# Tuning a nanobody against a Bradyrhizobium SOS repressor

A histidine on one of the target's helices is the most distinctive residue of this site, a ring that can both hydrogen bond and lie against a greasy side chain. The target is the SOS response transcriptional repressor from Bradyrhizobium, possibly just one domain of it, and the binder is a nanobody (VHH).

Target sequence: MSQKSGEHTGRQSFTDKQGRYLAFIYVYSHMFGRPPAETDMQRHFRVSPPSVHQMVVTLERNGLIRRQPGVARSIELLVSPEALPILEWLEINPSKSL

Starting nanobody: QVQLVESGGGLVQAGGSLRLSCAASGYTISNALLGWFRQAPGKEREGVAAMLESVDVILYADSVKGRFTISRDKGKNTVYLQMDSLKPEDTATYYCAADFRPRGRGTFDQWGQGTQVTVSS

This is the structural model for those sequences.
Amino acid sequence: MSQKSGEHTGRQSFTDKQGRYLAFIYVYSHMFGRPPAETDMQRHFRVSPPSVHQMVVTLERNGLIRRQPGVARSIELLVSPEALPILEWLEINPSKSL
Amino acid sequence: QVQLVESGGGLVQAGGSLRLSCAASGYTISNALLGWFRQAPGKEREGVAAMLESVDVILYADSVKGRFTISRDKGKNTVYLQMDSLKPEDTATYYCAADFRPRGRGTFDQWGQGTQVTVSS
């Protein structure tokens, strides 16, 4: 069983592969100011268009993302960033109001 | 009291290389979302490279892929951008940025002052 981070925070569980897609969506969105298209995921993960589409549908069905059918770049993450295996808190004072 | 301070910018001929450094203080860069952005005069700021080491995610803008490399040194608490095969189109002010917040505002919340990179033809 792949390690799932963030279950303690009350979010849905996901596989390691699903977590990597969620992390990619998070980083891409923060870097470029908009969600990735499926083609961006195809290139990044080096997988076929049907494989990416199936993963996107699975993430949506499992309540991990929201999207608008037929609208490119409409993915919205529904998991807390704390549930992603990608973030650690800085020590005592996170940088939220400096 | 978080600070990001960029250095290493300058004037370089096309085809040349530069290495930008971004020293962080006040916070450790371990597992932070780290990034480089740039802004040319009259253009919107754009993402250049980002990394999140904990999940081995490294992304580059298509315009720099294969030429630029983001990296970091935890011991020096420093983020780097190695820029090779520079083109005049790379001329811009380059900013180091970080996202230390686990609950998202959806944006990088810590920024350096910027360092100028000018690539002459």
């Amino acid at each position: 069983m792949s390690q799932k981070s963030g279950e303690h925070t009350g979010r849905q569980s996901f596989t390691d592969k699903q977590g990597r897609y969620l992390a990619f969506i998070y980083v891409y969105s923060h870097m470029f100011g908009r969600p990735p298209a499926e083609t961006d995921m195809q290139r990044h993960f080096r997988v076929s268009p049907p494989s990416v589409h199936q993963m996107v549908v699975t993430l949506e069905r499992n309540g991990l993302i929201r999207r608008q059918p037929g609208v490119a770049r409409s993915i919205e993450l529904l998991v807390s960033p704390e549930a992603l295996p990608i973030l650690e808190w800085l020590e005592i004072n996170p940088s939220k109001s400096l | 009291q978080v600070q990001l301070v960029e250095s290493g910018g300058g004037l370089v001929q096309a085809g040349g290389s530069l290495r930008l450094s971004c020293a962080a203080s006040g916070y450790t860069i371990s597992n932070a979302l780290l990034g480089w952005f740039r802004q040319a005069p009259g253009k919107e700021r754009e993402g250049v490279a980002a990394m999140l080491e904990s999940v081995d995610v490294i992304l580059y803008a298509d315009s720099v892929k294969g030429r630029f490399t983001i990296s970091r040194d935890k011991g020096k608490n420093t983020v780097y951008l190695q820029m090779d095969s520079l083109k005049p189109e790379d001329t811009a002010t380059y900013y180091c940025a970080a996202d230390f917040r686990p609950r998202g505002r959806g944006t990088f919340d810590q920024w350096g002052q910027g360092t100028q990179v000018t690539v002459s033809s």

All structures and binding effects here are computed, and would need experiments to confirm them. Numbering is sequential along each chain and follows no antibody scheme.

That histidine is target H30. At the start, binder L33 and F108 rest against it, while binder D99 hydrogen bonds to it and to target Y26. CDR2 covers a largely hydrophobic patch that includes target A23, F24, V27, Y28, M31 and I86. Each mutant is built on, and compared with, the best design so far, which I'll call the working design.

## 1. F100Y

Think of F100Y as a neutral substitution for predicted binding. Binder F100, in CDR3, has no stable contact with the target, and the tyrosine only brushes target L90. The nanobody settles a little differently and its P102 also meets L90, but with no net benefit, so the starting sequence remains the working design.

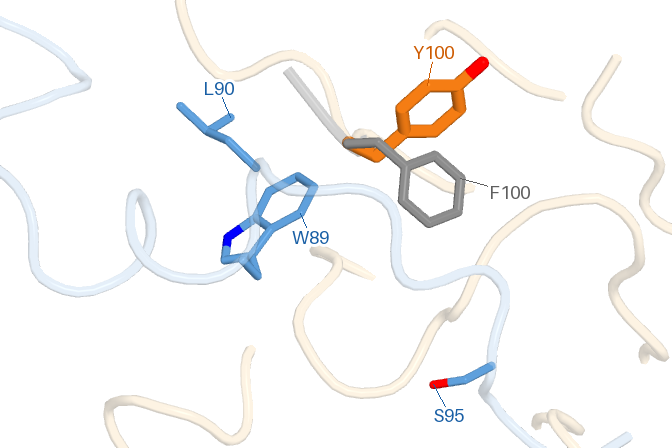
F100Y near target W89, L90 and S95, with the old side chain in gray, the new one in orange and target residues in blue. Throughout, dashed lines are the polar contacts of just the one model drawn; the text follows the consensus of the predictions, so the two can differ.

## 2. Y27V + L33H

Carrying Y27V + L33H, the binder is predicted to bind far worse than the working design. In CDR1, Y27 had been lying against target N93 and P94, and L33 against target V27 and H30. The mutant cannot be placed reliably, so there are no new contacts to interpret. Losing an aromatic ring or putting a polar one beside a valine could each be costly. Neither substitution is kept.

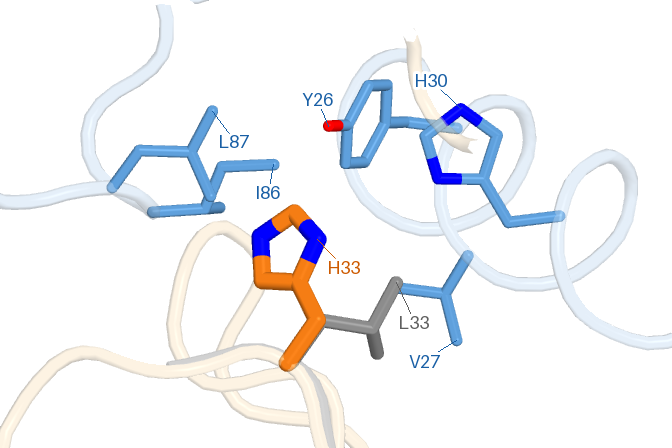
L33H, with the mutant laid onto the earlier design's pose, near target Y26, V27, H30, I86 and L87.

## 3. A32G

Next is A32G. Predicted verdict: neutral. Neither alanine nor glycine at this CDR1 position holds a contact with the target. The binder repositions, its L33 and D99 lose touch with target H30, and its R103 gives up a salt bridge to target E82. The contacts don't explain why this costs so little. The alanine stays.

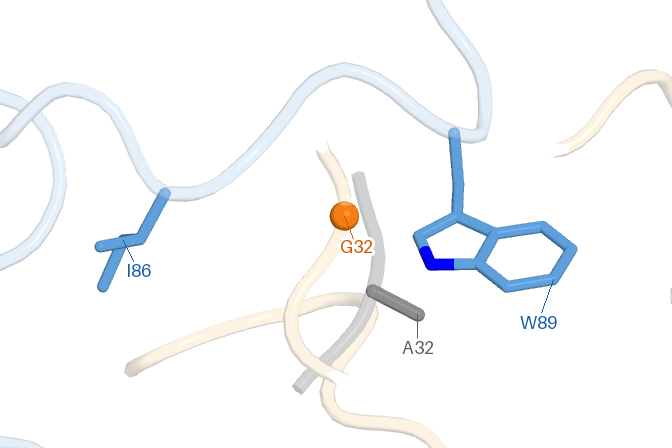
A32G, shown with target I86 and W89.

## 4. L33M + F108I

Think of L33M + F108I as a downgrade to predicted binding. Binder M33 reaches the same target residues as the leucine, V27 and H30, whereas I108 in CDR3 loses the phenylalanine's contact with H30. As the binder moves, its D99 loses the hydrogen bond to target Y26 and its P102 leaves target W89. A loosened CDR3 may be the cause, though either substitution could be behind it. Both are dropped.

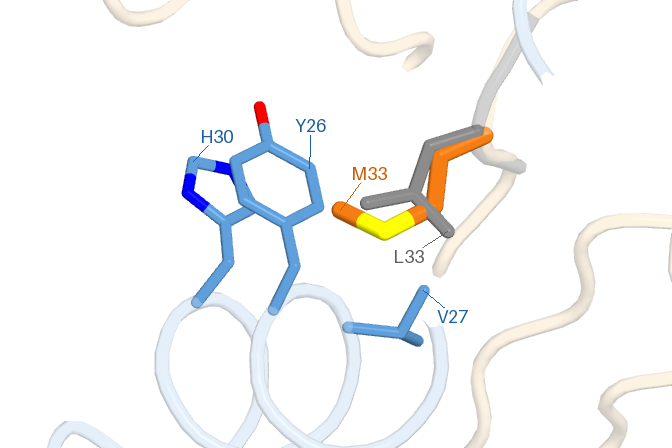
L33M beside target Y26, V27 and H30.

## 5. G106L + F108S

With G106L + F108S, modelled binding is essentially unchanged. Binder G106 had grazed target H30 and F108 had leaned on it, and neither replacement keeps a lasting contact. In the new orientation, binder L33 also leaves H30, and D99 loses its bonds to target Y26 and H30.

The contacts don't account for the tie, but it warns against blaming the previous result simply on losing the phenylalanine. The working design is unchanged.

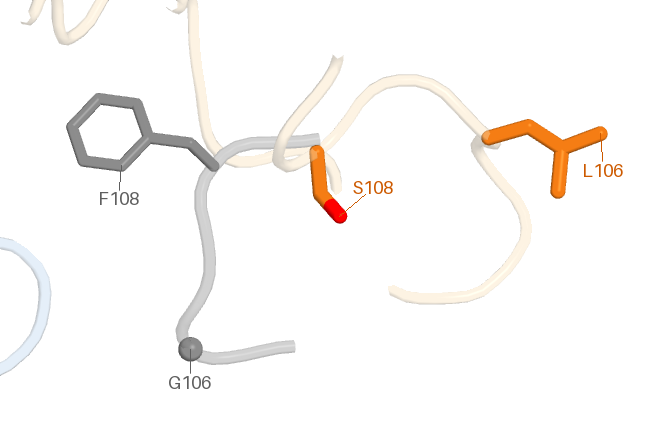
F108S and G106L, with the old binder laid onto the new pose and no target residue close enough to draw.

## 6. S54R + D99L

Now S54R + D99L. Predicted verdict: a gain. In CDR2, S54 had touched target I86 and hydrogen bonded to its backbone, while the arginine makes only a glancing contact with target E88. In CDR3, D99 trades its hydrogen bonds with target Y26 and H30 for a leucine nestled against those same rings.

Burying a carboxylate means stripping away its water, which hydrogen bonds do not always repay, so leucine may be the cheaper way to cover these rings. Arginine near a glutamate is also reasonable, and this mutant cannot divide the credit.

Binder F108 gains target M31. On the other side of the ledger, binder L52 leaves target V27, binder V55 leaves target A23, the salt bridge from binder R103 to target E82 goes, and binder D62 comes near the like-charged target D40. Both substitutions enter the working design.

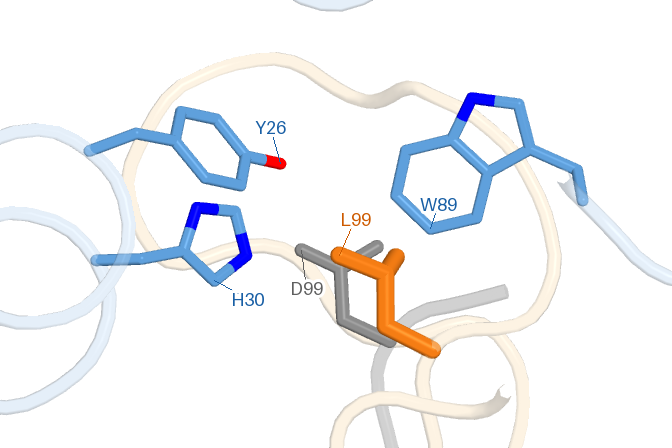
D99L with target Y26, H30 and W89.

## 7. V55F

Think of V55F as a step down in predicted binding. In the working design, this CDR2 valine touches target I86 and makes a backbone hydrogen bond to target R20. Phenylalanine keeps I86 and adds target A23, but the hydrogen bond disappears. The larger ring may push the loop off its seat. Binder D62 no longer sits by target D40, which is not enough to compensate, so the valine stays.

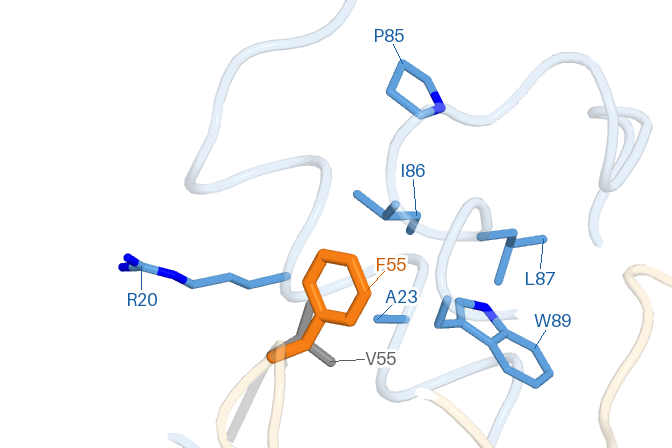
V55F among target R20, A23, P85, I86, L87 and W89.

## 8. L33I + L99I

Carrying L33I + L99I, the binder is predicted to match the working design. Binder I33 keeps target V27 and adds Y26, while I99 loses the leucine's hold on target Y26 and H30. The binder shifts, separating its V57 from target H44, P102 from target E82, and D62 from target D40.

Position 33 may be taking over some of the coverage of Y26. In any case, the leucine's contacts at 99 are dispensable in this combination. Neither substitution is carried forward.

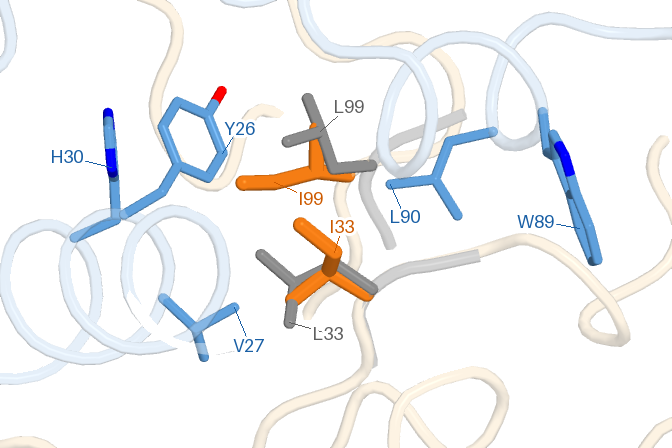
L33I and L99I with target Y26, V27, H30, W89 and L90.

## 9. I29K + G106L

Here the pair is I29K + G106L. Predicted verdict: a large loss. Binder position 29, in CDR1, has no lasting target contact as either residue. Binder G106 had a backbone hydrogen bond to target H30, and the leucine meets target L87 instead.

The rearranged binder gains a backbone bond from its G47 to target M31 and a contact from its F100 to target I92. However, its V57 leaves target V27 and its L99 leaves H30, while D62 moves away from target D40. G106L was tolerated in mutant 5, so the trouble could be the lysine disturbing CDR1, or the glycine mattering more in this background. Both are discarded.

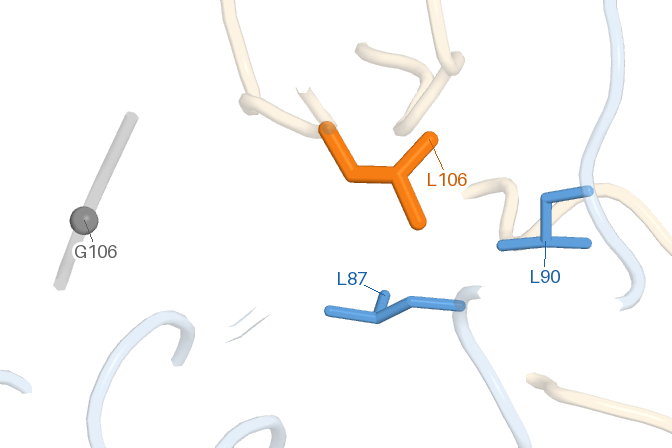
G106L near target L87 and L90, with the old binder laid onto the new pose.

## 10. Y27E + L59F

Think of Y27E + L59F as a major downgrade to predicted binding. Binder Y27 had been resting on target I92, and the glutamate finds no stable partner. Binder L59, in CDR2, had fitted among target F24, V27, Y28 and F32. Phenylalanine there keeps the aromatic neighbors but exchanges V27 for M31.

The binder is displaced, with its R54 reaching target L90 while V55, P102 and D62 leave target I86, E82 and D40, respectively. Crowding at 59 and the lost tyrosine are both candidates, and neither substitution is kept.

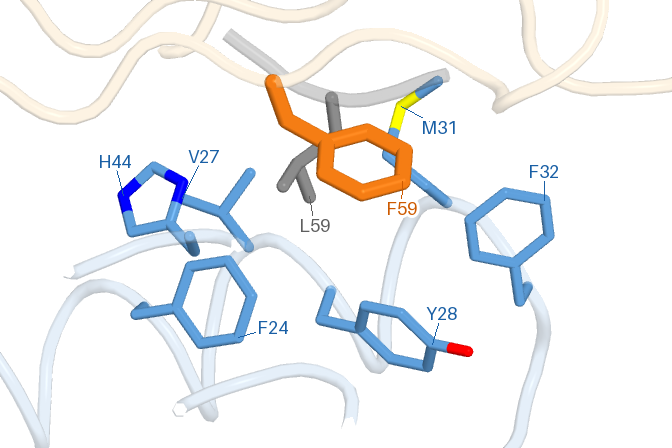
L59F among target F24, V27, Y28, M31, F32 and H44.

## 11. V57I

With V57I, the binder is predicted to improve on the working design. The CDR2 valine touched target V27 and H44, and isoleucine keeps both while extending to target A23 and F24. It retains valine's branched shape and adds one carbon, which probably fills spare room against the hydrophobic helix face. This substitution is made alone, so it earns the credit and joins the working design.

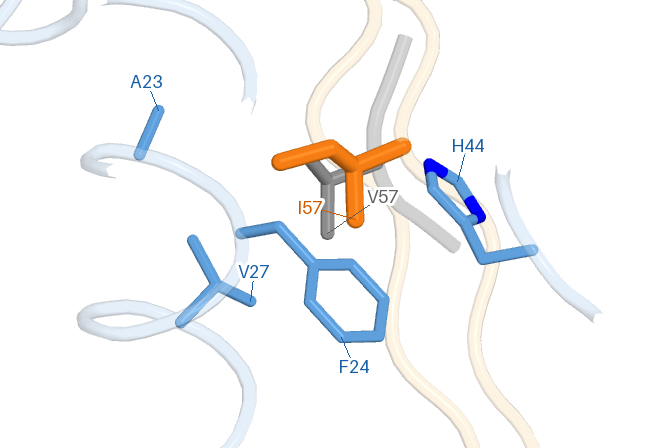
V57I against target A23, F24, V27 and H44.

## 12. L99E + R103S

Next comes L99E + R103S. Predicted verdict: a loss. Binder E99 hydrogen bonds to target Y26 and H30 and still lies against H30. Binder R103, also in CDR3, had a backbone hydrogen bond to Y26, whereas the serine only skims target Y26 and P81. The new bonds may not repay the burial of an acid, although the change at 103 could also be responsible. The pair is dropped.

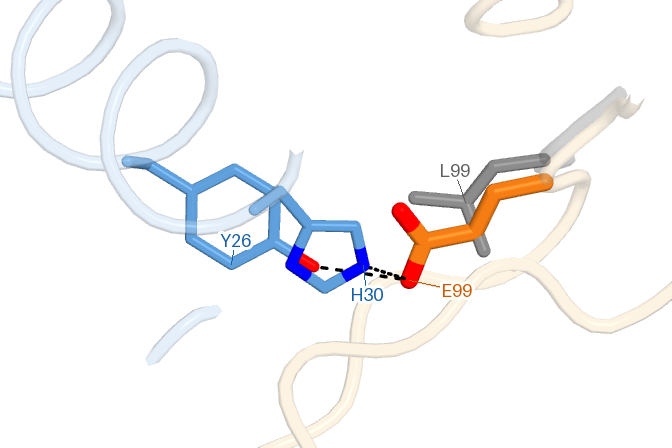
L99E beside target Y26 and H30.

## 13. L99D

Think of L99D, which restores the starting residue, as a downgrade to predicted binding. The leucine's contact with target Y26 and H30 gives way to light touches on target Y26 and L90, and the original hydrogen bonds do not return. Binder G106 gains a backbone bond to H30 and binder D62 leaves target D40, without making up the difference.

This isolates position 99, supporting the idea that an acid suits these rings poorly and that D99L contributed to mutant 6. Leucine stays.

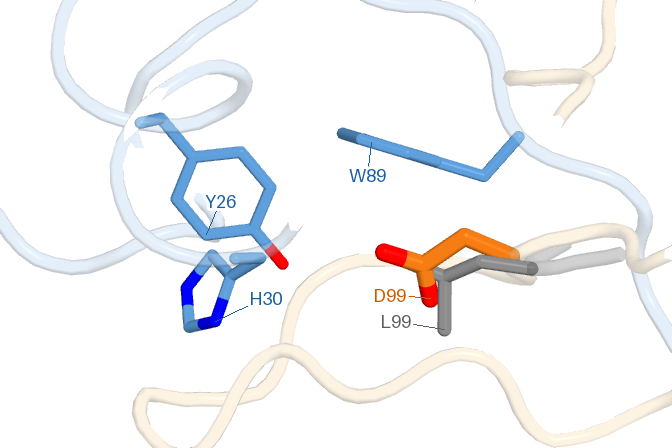
L99D with target Y26, H30 and W89.

## 14. L59F + T107N

Carrying L59F + T107N, the binder is severely impaired in predicted binding. Binder F59 keeps target F24, V27, Y28 and F32 and adds M31. In CDR3, T107's backbone hydrogen bond to target H30 dwindles to a faint contact from the asparagine.

The binder also moves, pulling its I57 off target V27, its L99 off H30 and its D62 away from target D40. This resembles a ring too large for its slot, gaining a neighbor while prying other residues loose. Neither substitution is kept.

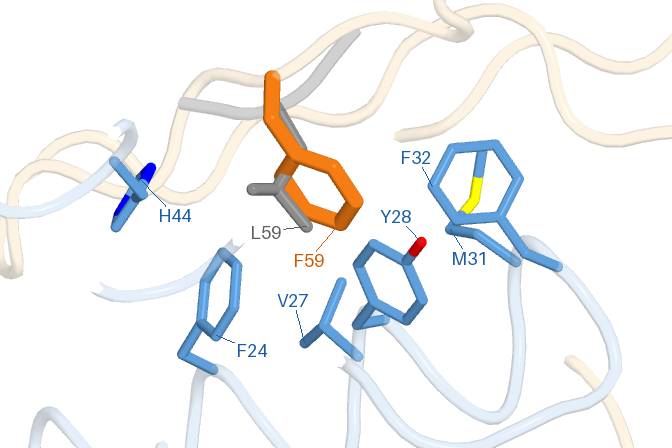
L59F in this mutant, with target F24, V27, Y28, M31, F32 and H44.

## 15. G35S + P102A

Now G35S + P102A. Predicted verdict: neutral. In CDR1, S35 makes firmer contact with target M31 than the glycine did. In CDR3, P102 had touched target P81, E82, L87 and L90, and alanine retains only P81. Binder F108 loses M31, and binder D62 leaves target D40. Gains and losses may cancel, or the proline's contacts may be worth little. The working design stays as it is.

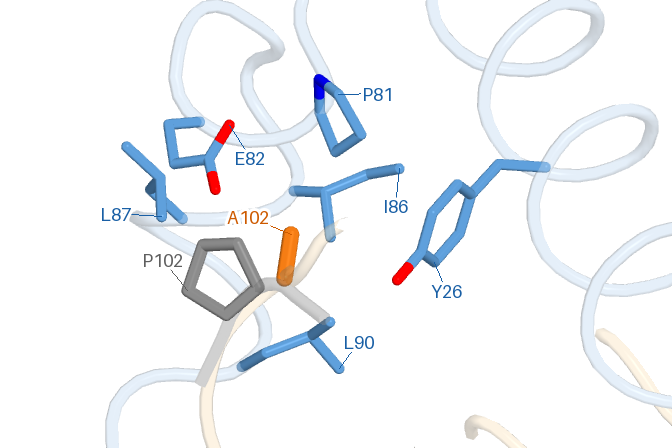
P102A with target Y26, P81, E82, I86, L87 and L90.

## 16. T107N

Think of T107N alone as making no real difference to predicted binding. The binder's backbone hydrogen bond to target H30 survives, as it can when the side chain is not involved, and binder D62 again leaves target D40. The threonine stays. Since T107N is harmless by itself, L59F becomes the likely cause of the large loss in mutant 14, and a stronger suspect in mutant 10.

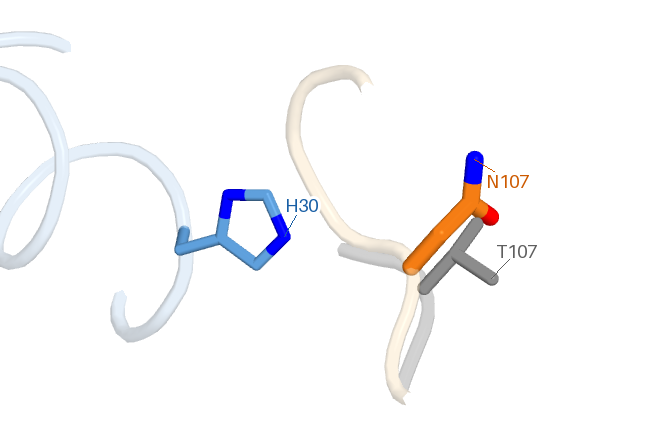
T107N beside target H30.

## What this target wants

The best design overall is S54R + V57I + D99L, predicted to bind far better than the start, with moderate confidence in the modelled interface.

Final sequence: QVQLVESGGGLVQAGGSLRLSCAASGYTISNALLGWFRQAPGKEREGVAAMLERVDIILYADSVKGRFTISRDKGKNTVYLQMDSLKPEDTATYYCAALFRPRGRGTFDQWGQGTQVTVSS

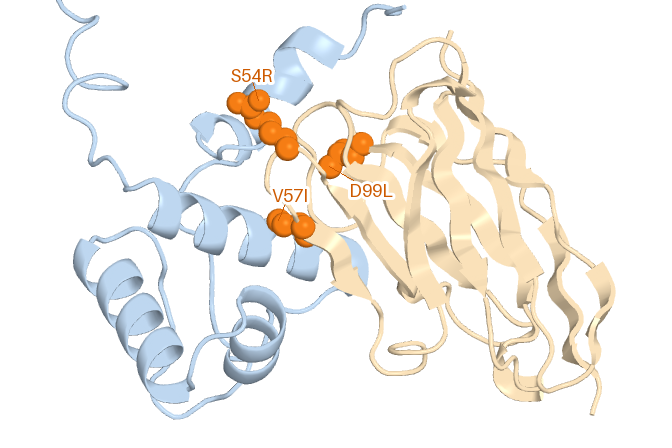
The final complex, with the target in pale blue, the binder in pale orange and the side chains that differ from the start as orange spheres.

The predictions favor medium-sized aliphatic side chains against the target's hydrophobic helix face. That means isoleucine at binder 57, covering target A23, F24, V27 and H44, and leucine at binder 59, among target F24, V27, Y28 and F32. Binder L33 also rests on V27, while framework F37 and CDR2 A50 cover target M31.

Against target Y26 and H30, the predictions prefer leucine to aspartate at binder 99, and tolerate isoleucine when it comes with L33I. Binder F108 lies against H30 and M31, and binder V55, R103 and T107 make backbone hydrogen bonds to target R20, Y26 and H30, respectively. In the final model, binder R54 forms a salt bridge with target E88 and touches W89, though its contribution is never isolated.

The predictions argue against acids at binder 99 and phenylalanine at 55 or, most likely, 59. Replacing binder Y27 deserves caution, although both attempts came with another substitution. Binder D62 and K65 remain near the like-charged target D40 and R43, but no mutant that loses the D62 pairing improves overall. On this surface, the models reward a close hydrophobic fit more than extra bulk.